The starting design was an 85-residue helical minibinder set against TIS1421-transposase protein A from the Burkholderia cepacia complex.

Target: MYISDQVWSAITDYFDQAHARHRGRGRPRVSRRAVLSGIVSVLLEDMPWGDLPTRQFKVSGNTCWRQFREWVQTGTWSEIVDVLKAAWSQYGRIQWATLLTQAATKRIERMEARRPRQEK

Starting binder: MSGEAQVEALLMIRRLPRRERRLARRVLRELMRLQEAASPEEVVRKGEAIIRRFKRSRLARRRRALRRFLDRLEELLRIYEEASR

Backbone model:
């Protein structure tokens, strides 16, 4: 729905070009497309991670939350957002990117507020 | 429906009580799936039929906020019809 075949192709093309060496890794047990679809739906629809319908998405909300955290921490999430913005703009859906960015920022701020303070 | 209309609907859903939100998300997903596969004329015709079906549900008859959401979706479909000419 949010991640069409054309949008997903843009994601894979970007990562194939930017991260060519990761090709030698084993296949994930959970579809990366399903995980991205779950993350985007949670963010755009403003639902708790635990409310993600597992039967429809074929992934758990916890799996989506863990992957979102990892992508934020590694900087991959910002790259994904840039690709989504470009792809959605081609199909008249650039407004989804604005909402996605706002929703993600709110979740990231909550994640950082919960972390123990690092010593200075 | 346009990207702006879809975002408006998503924001309205955020303001609904929890029970009503799940049904409202289902309606919106049905409309968005319809739009992926159908012409604008067919989206409007079939989309209005979907919305009318949910308006007759027990939950929509009992919950004014959900009825207002469904009324707004009908209006957004009519705007989409006008814009697609």
């Amino acid at each position: 729905m949010y991640i069409s075949d054309q949008v997903w192709s843009a994601i894979t093309d970007y990562f194939d070009q930017a991260h060519a060496r990761h090709r030698g890794r084993g296949r994930p047990r959970v579809s990366r497309r399903a995980v991205l679809s779950g993350i985007v739906s949670v963010l755009l629809e403003d639902m708790p991670w635990g409310d993600l319908p597992t039967r429809q998405f074929k992934v758990s909300g916890n799996t989506c939350w863990r992957q979102f955290r990892e992508w934020v921490q590694t900087g991959t999430w910002s790259e994904i957002v840039d690709v989504l913005k470009a792809a959605w703009s081609q199909y008249g859906r650039i407004q989804w990117a604005t909402l996605l960015t706002q929703a993600a920022t709110k979740r990231i701020e909550r994640m950082e507020a919960r972390r123990p303070r690092q010593e200075k | 429906m346009s990207g702006e209309a879809q975002v408006e609907a998503l924001l309205m859903i955020r303001r609904l009580p929890r029970r009503e939100r799940r049904l409202a998300r289902r309606v919106l997903r049905e409309l968005m799936r319809l739009q992926e596969a159908a012409s604008p004329e067919e989206v409007v015709r079939k989309g209005e039929a979907i919305i009318r079906r949910f308006k007759r549900s027990r939950l929509a008859r009992r919950r004014r906020a959900l009825r207002r959401f469904l009324d707004r979706l009908e209006e957004l479909l009519r705007i989409y019809e006008e814009a697609s000419r």

The binder leaned on the target with its first two helices. Helix 1 lay across target Gln95, Trp96 and Leu99 and reached the stretch from Leu44 to Asp46. Helix 2 met target Met1, Tyr2 and Trp96 and presented arginines to target Glu45 and Asp51. All structures and binding effects here were computed, not measured, however plausible they may look.

## Step 1: Gly3Gln and Glu36Phe

Binder Gly3 grazed target Gly92, Arg93, Gln95 and Trp96, while Glu36 brushed target Met1. In simulations, the variant was predicted to bind far less favorably than the current lead, still the starting design. No reliable pose emerged. Glutamine may have crowded a spot sized for glycine, though either edit could have been responsible.

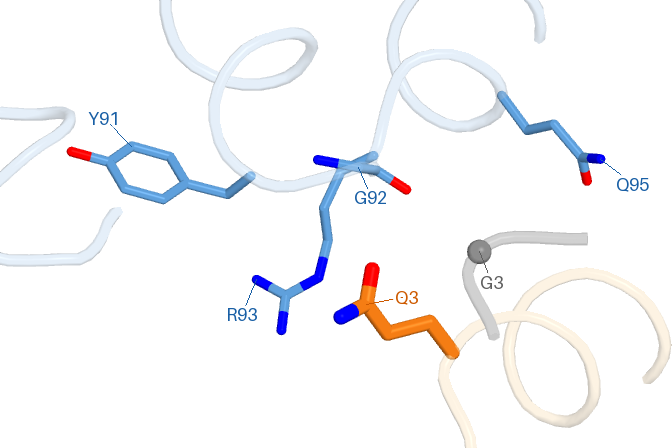
Gly3Gln near target Gly92, Arg93 and Gln95, with old side chains in gray, new ones in orange and target residues in blue. These views use one predicted model apiece and draw its polar contacts as dashes; a bond that most other predictions lack is treated as absent in the text.

## Step 2: Leu10Asn

Binder Leu10 rested against target Leu44, Glu45 and Leu99. With asparagine there, predicted binding deteriorated sharply. The binder found no convincing position, probably because a polar amide was a poor partner for two leucines.

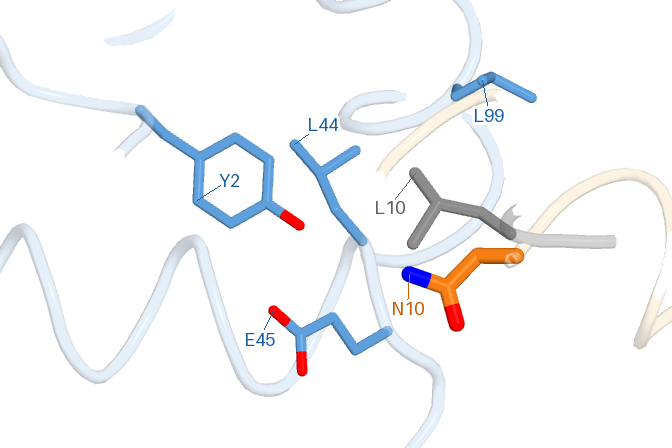
Leu10Asn beside target Leu44, Glu45 and Leu99.

## Step 3: Gln35Glu and Glu36Leu

Binder Gln35 and Glu36 only skimmed target Arg93 and Met1, respectively. According to the prediction, the variant bound worse than the current lead. Neither replacement kept a stable contact, so the seemingly attractive pairings, acid with arginine and leucine with methionine, went unrealized.

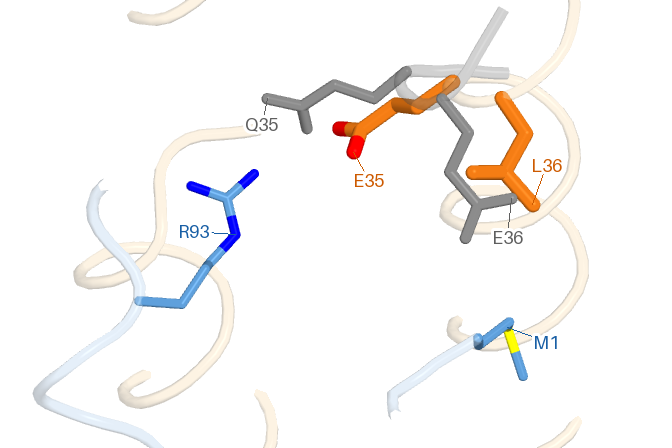
Gln35Glu and Glu36Leu near target Met1 and Arg93.

## Step 4: Leu11Met and Glu36Phe

Binder Leu11 lightly touched target Leu99, as Glu36 did target Met1. The edits' modelled effect was to weaken binding. Met11 lost touch with the target, Phe36 remained marginal, and binder Gln35 gained a hydrogen bond to target Arg93. These small shifts did not clearly explain the loss.

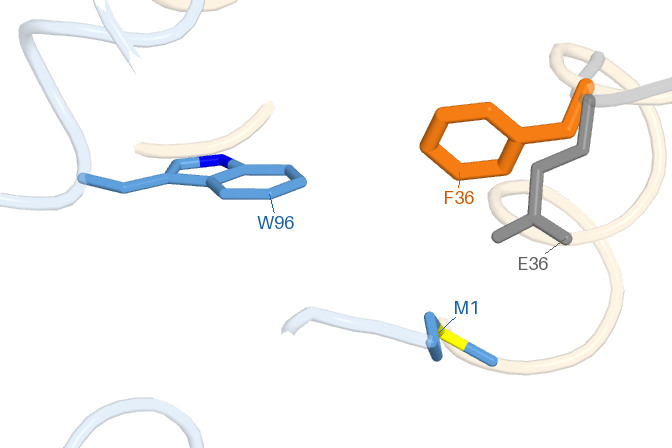
Glu36Phe with target Met1 and Trp96.

## Step 5: Ser2Leu, Val7Ala and Leu10Met

Binder Ser2 brushed target Arg93, Val7 sat against target Gln95 and Trp96, and Leu10 against target Leu44, Glu45 and Leu99. The variant was predicted to bind less favorably than the current lead. Leu2 made no lasting contact, Ala7 shifted to target Leu99, and Met10 reached target Tyr2, Leu44, Trp96 and Leu99. Methionine's wider reach may not have repaid the loss of valine's packing.

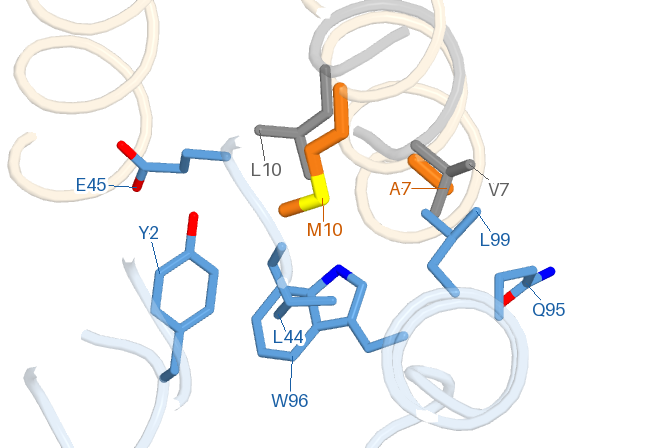
Val7Ala and Leu10Met among target Tyr2, Leu44, Gln95, Trp96 and Leu99.

## Step 6: Gln6Thr

Binder Gln6 hydrogen-bonded to target Arg93 and Trp96 and lay against the latter. Predicted binding improved, and the variant became the current lead. Thr6 kept the tryptophan packing but neither hydrogen bond, so the contacts alone did not explain the gain. Perhaps those bonds had barely repaid the cost of immobilizing a flexible glutamine.

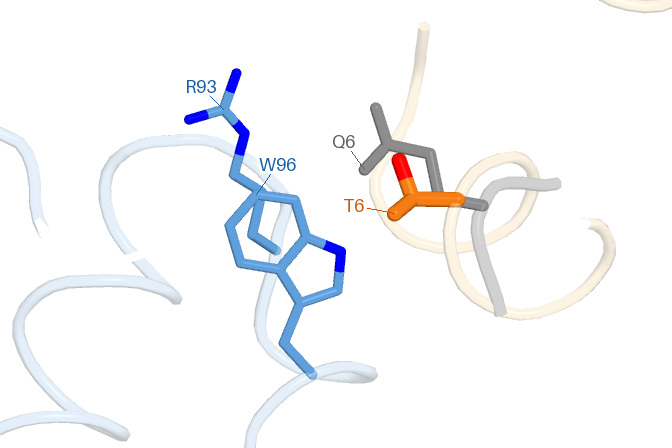
Gln6Thr beside target Arg93 and Trp96.

## Step 7: Leu10Ala, Leu11Phe and Arg14Asn

Binder Leu10 nestled against target Leu44, Glu45 and Leu99, Leu11 grazed target Leu99, and Arg14 lay along target Asp46. The variant was predicted to bind far worse than the current lead. It had no dependable pose, plausibly because two contacting side chains were shortened at once.

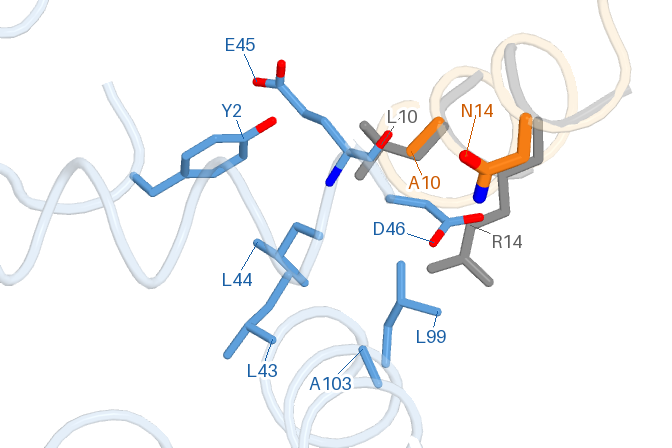
Leu10Ala and Arg14Asn, laid onto the earlier design's pose, near target Leu44, Asp46 and Leu99.

## Step 8: Arg19Asp, Glu36Asp and Leu76Phe

Binder Arg19 and Leu76 had no regular target contact, and Glu36 just reached target Met1. Together the edits strengthened computed binding, and all three entered the current lead. Asp36 hydrogen-bonded to the backbone of target Met1, binder Arg29 gained packing against target Glu45, and Asp19 and Phe76 stayed off the interface. The shorter acid may have suited the target's N-terminus, but no edit could be credited alone.

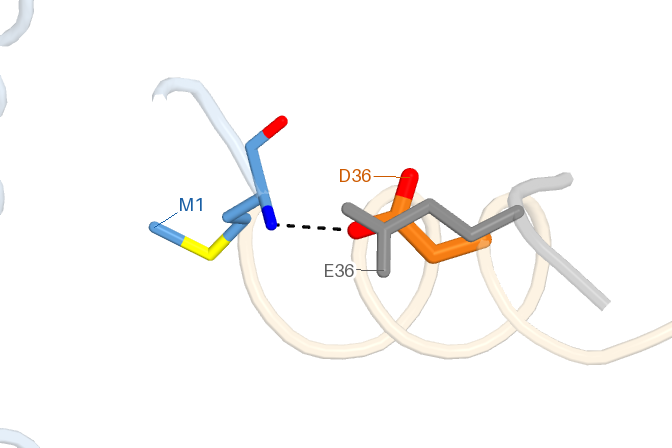
Glu36Asp beside target Met1.

## Step 9: Glu4Ala

Binder Glu4 by now only brushed target Gln95. In simulations, the variant was predicted to bind about as favorably as the current lead, and it was not kept. Ala4 made the same faint contact, suggesting that the acid had contributed little.

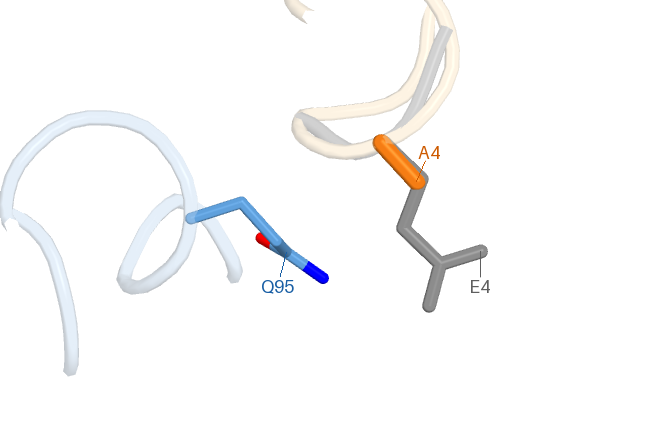
Glu4Ala near target Gln95.

## Step 10: Arg14Lys and Arg29Gln

Binder Arg14 lay on target Asp46, close to the like charge of target Lys106. Binder Arg29 formed a salt bridge with target Glu45 and also leaned on target Met1, Pro53 and Phe57. Modelled binding fell steeply. Lys14 preserved its predecessor's contacts, whereas Gln29 kept Met1, hydrogen-bonded to Glu45 and lost Pro53 and Phe57. The missing charge and reach at position 29 were the likelier cause.

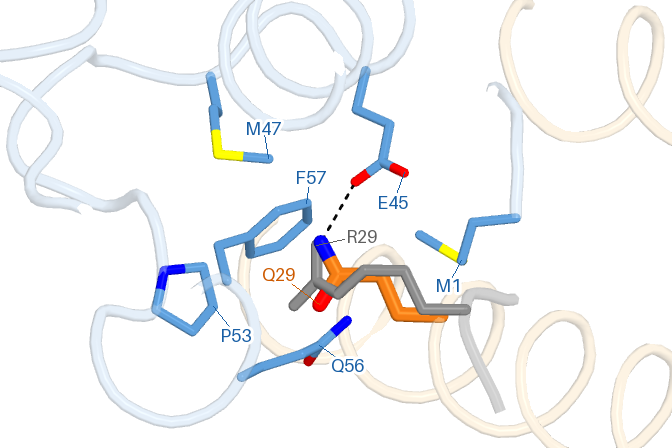
Arg29Gln among target Met1, Glu45, Pro53 and Phe57.

## Step 11: Glu4Ala and Phe69Tyr

Binder Glu4 skimmed target Gln95, while Phe69, in helix 5, had no stable target contact. According to the prediction, the variant bound better, and it became the current lead. Ala4 still grazed Gln95 and Tyr69 stayed off the interface, but binder Arg14 gained hydrogen bonds to the backbone of target Leu43 and Leu44, plus packing against target Leu99. Since Glu4Ala alone had been neutral, the tyrosine or the combination probably helped indirectly.

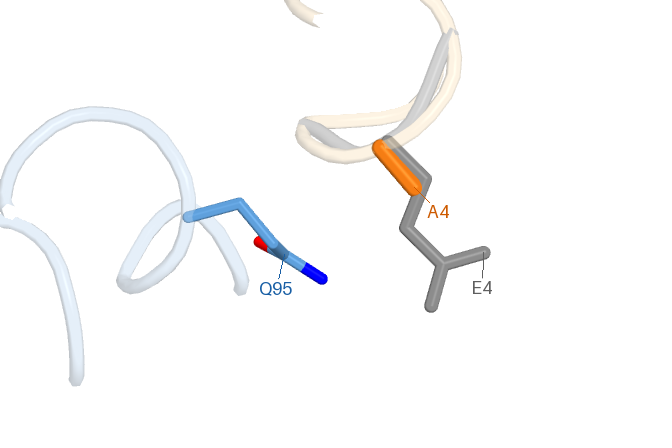
Glu4Ala with target Gln95.

## Step 12: Ala4Ile, Arg29Tyr and Arg33Tyr

Binder Ala4 brushed target Gln95, Arg29 held its salt bridge and surrounding packing, and Arg33 rested on target Met1. The edits' computed effect was to weaken binding greatly. Ile4 packed against Gln95, Tyr29 retained only target Glu45, through packing and a hydrogen bond, and Tyr33 lost contact. Despite gains elsewhere, including a salt bridge from binder Arg25 to Glu45, binder Leu10 left target Leu44 and Arg14 lost its backbone bonds. Replacing the arginines may have shifted the whole interface.

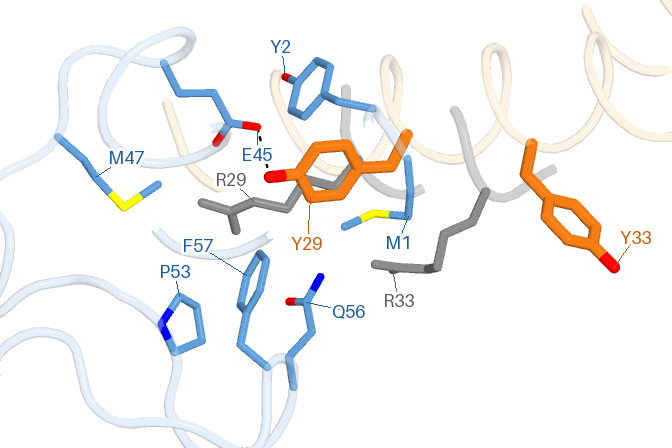
Arg29Tyr and Arg33Tyr near target Met1, Glu45, Pro53 and Phe57.

## Step 13: Ala4Ser, Ile13Val and Arg14Val

Binder Ala4 and Ile13 grazed target Gln95 and Glu45, respectively, while Arg14 engaged target Leu43, Leu44, Asp46 and Leu99. The variant was computed to bind far less favorably than the current lead. Its placement was uncertain, perhaps chiefly because a valine side chain cannot supply arginine's hydrogen bonds.

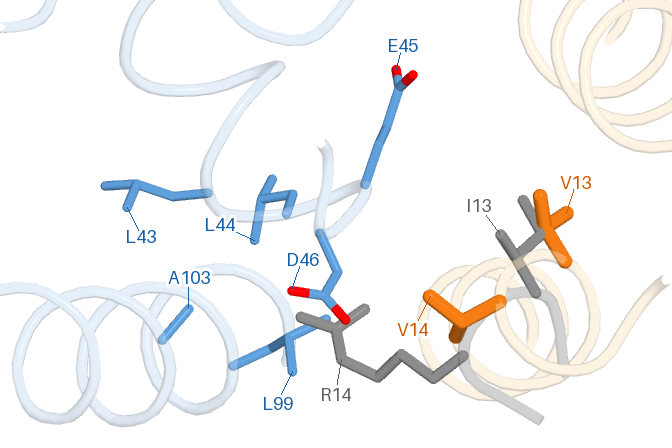
Ile13Val and Arg14Val near target Leu43, Leu44, Glu45 and Asp46.

## Step 14: Ala4Thr

Binder Ala4 sat at the edge of target Gln95. Predicted binding held about steady, and the current lead kept its alanine. Thr4 touched Gln95 just as lightly, consistent with a tolerant rim position.

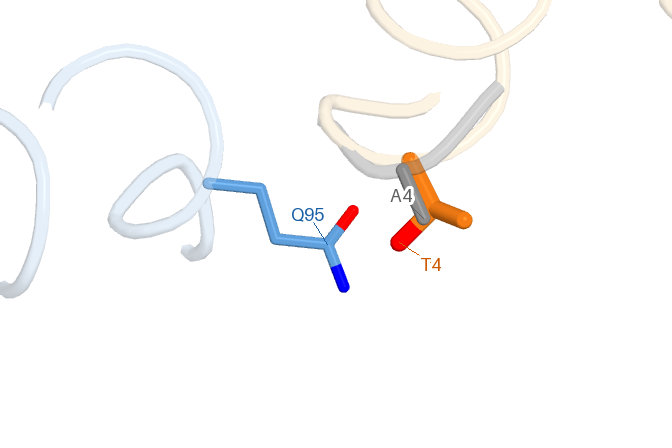
Ala4Thr near target Gln95.

## Step 15: Leu10Ala

Binder Leu10 bridged target Leu44, Glu45 and Leu99. The variant was predicted to bind much worse than the current lead, and no trustworthy pose was found. Alanine is nonpolar but small, so together with the asparagine result this suggested a site needing hydrophobic bulk.

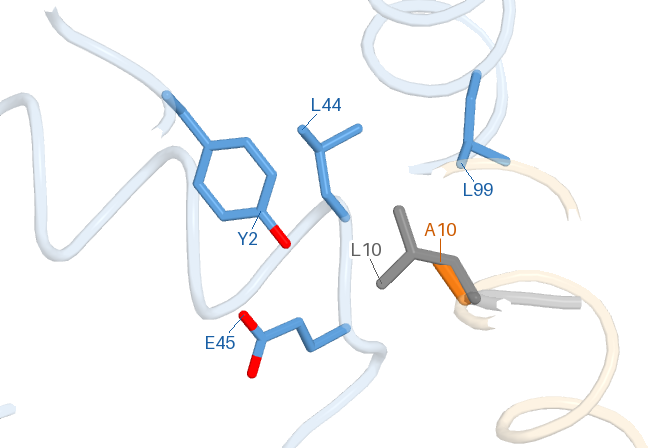
Leu10Ala beside target Leu44, Glu45 and Leu99.

## Step 16: Arg29Asn and Met32Tyr

Binder Arg29 paired with target Glu45, and Met32 fitted against target Met1, Tyr2 and Trp96. The edits weakened modelled binding severely. The complex had no well-defined arrangement. Asparagine removed a charge, and a rigid ring may have fitted poorly where methionine could bend.

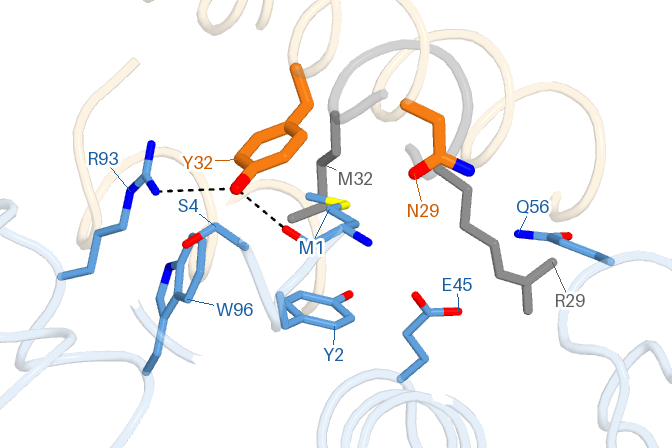
Arg29Asn and Met32Tyr among target Met1, Tyr2, Glu45 and Trp96.

## Step 17: Leu10Trp, Arg25Ile and Arg29Glu

Binder Leu10 sat between the target's leucines and Arg29 paired with target Glu45. Binder Arg25 hydrogen-bonded to the backbone of target Glu45 and Asp46 and lay against target Met47. In simulations, the variant was predicted to bind far less favorably than the current lead. No credible pose remained; tryptophan's bulk, lost hydrogen bonds and an acid facing Glu45 could each have contributed.

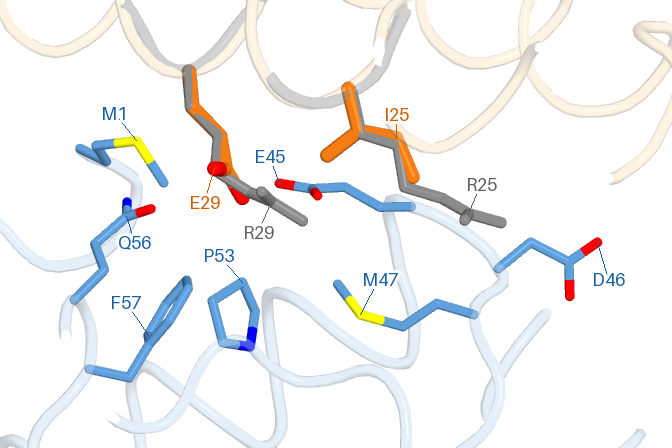
Arg25Ile and Arg29Glu, laid onto the earlier design's pose, near target Glu45, Asp46 and Met47.

## Step 18: Arg29Asn

Binder Arg29 spanned target Met1, Glu45, Pro53 and Phe57. Predicted binding deteriorated sharply. Asn29 kept only Met1, and although the start of helix 1 gained contacts, binder Arg14 and Arg25 each lost a hydrogen bond to the target's backbone. This single edit suggested that arginine's length and charge also steadied the surrounding interface.

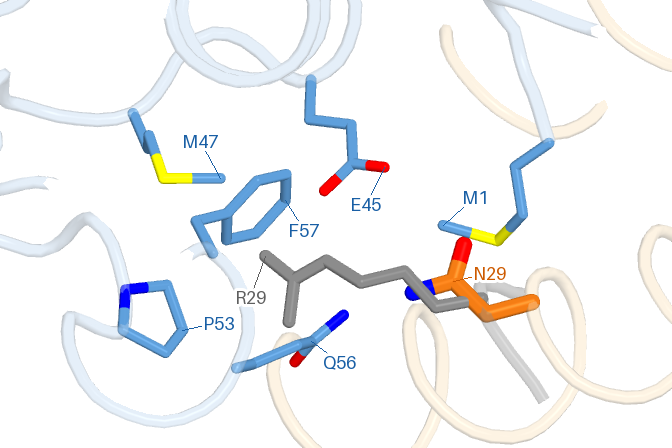
Arg29Asn among target Met1, Glu45, Pro53 and Phe57.

## Step 19: Leu10Ile, Arg25Asp and Leu28Arg

Binder Leu10 packed against target Leu44, Glu45 and Leu99, Arg25 held the backbone of target Glu45 and Asp46, and Leu28 brushed target Tyr2. According to the prediction, the variant bound far worse than the current lead. It settled into no clear pose. Aspartate facing two acids was a likely liability, though the other edits may have shared the blame.

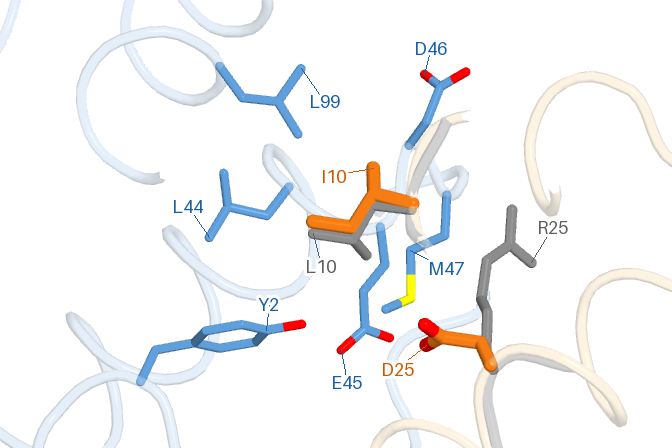
Leu10Ile and Arg25Asp, laid onto the earlier design's pose, near target Leu44, Glu45, Asp46 and Leu99.

## The resulting design

The best design was the lead from step 11, carrying Glu4Ala, Gln6Thr, Arg19Asp, Glu36Asp, Phe69Tyr and Leu76Phe. It was predicted to bind far better than the start, with a confidently modelled interface.

Final binder: MSGAATVEALLMIRRLPRDERRLARRVLRELMRLQDAASPEEVVRKGEAIIRRFKRSRLARRRRALRRYLDRLEEFLRIYEEASR

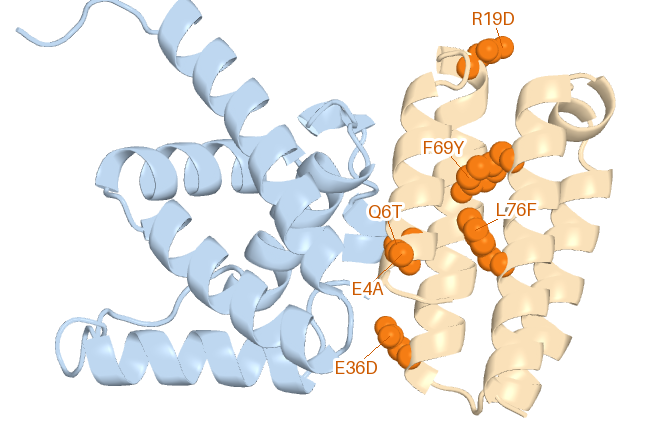
The whole final complex, with the target in pale blue, the binder in pale orange and side chains that differ from the start as orange spheres.

The predictions favored hydrophobic packing flanked by long, positive side chains. On the binder, that meant leucine at position 10 against target Leu44 and Leu99, with Thr6, Val7 and Met32 around target Trp96. It also meant arginine at 29, pairing with target Glu45, and arginines at 14 and 25, hydrogen-bonding to the target's backbone between Leu43 and Asp46. The evidence was firmest for positions 10 and 29, where single edits were tested. At the rim, the favored design kept Gly3 and placed Asp36 by target Met1, while position 4 tolerated glutamate, alanine or threonine.

The predictions argued against small or polar residues at 10, against shortening or neutralizing Arg29 and, less directly, against acids facing target Glu45 and Asp46 or bulky nonpolar residues at 36.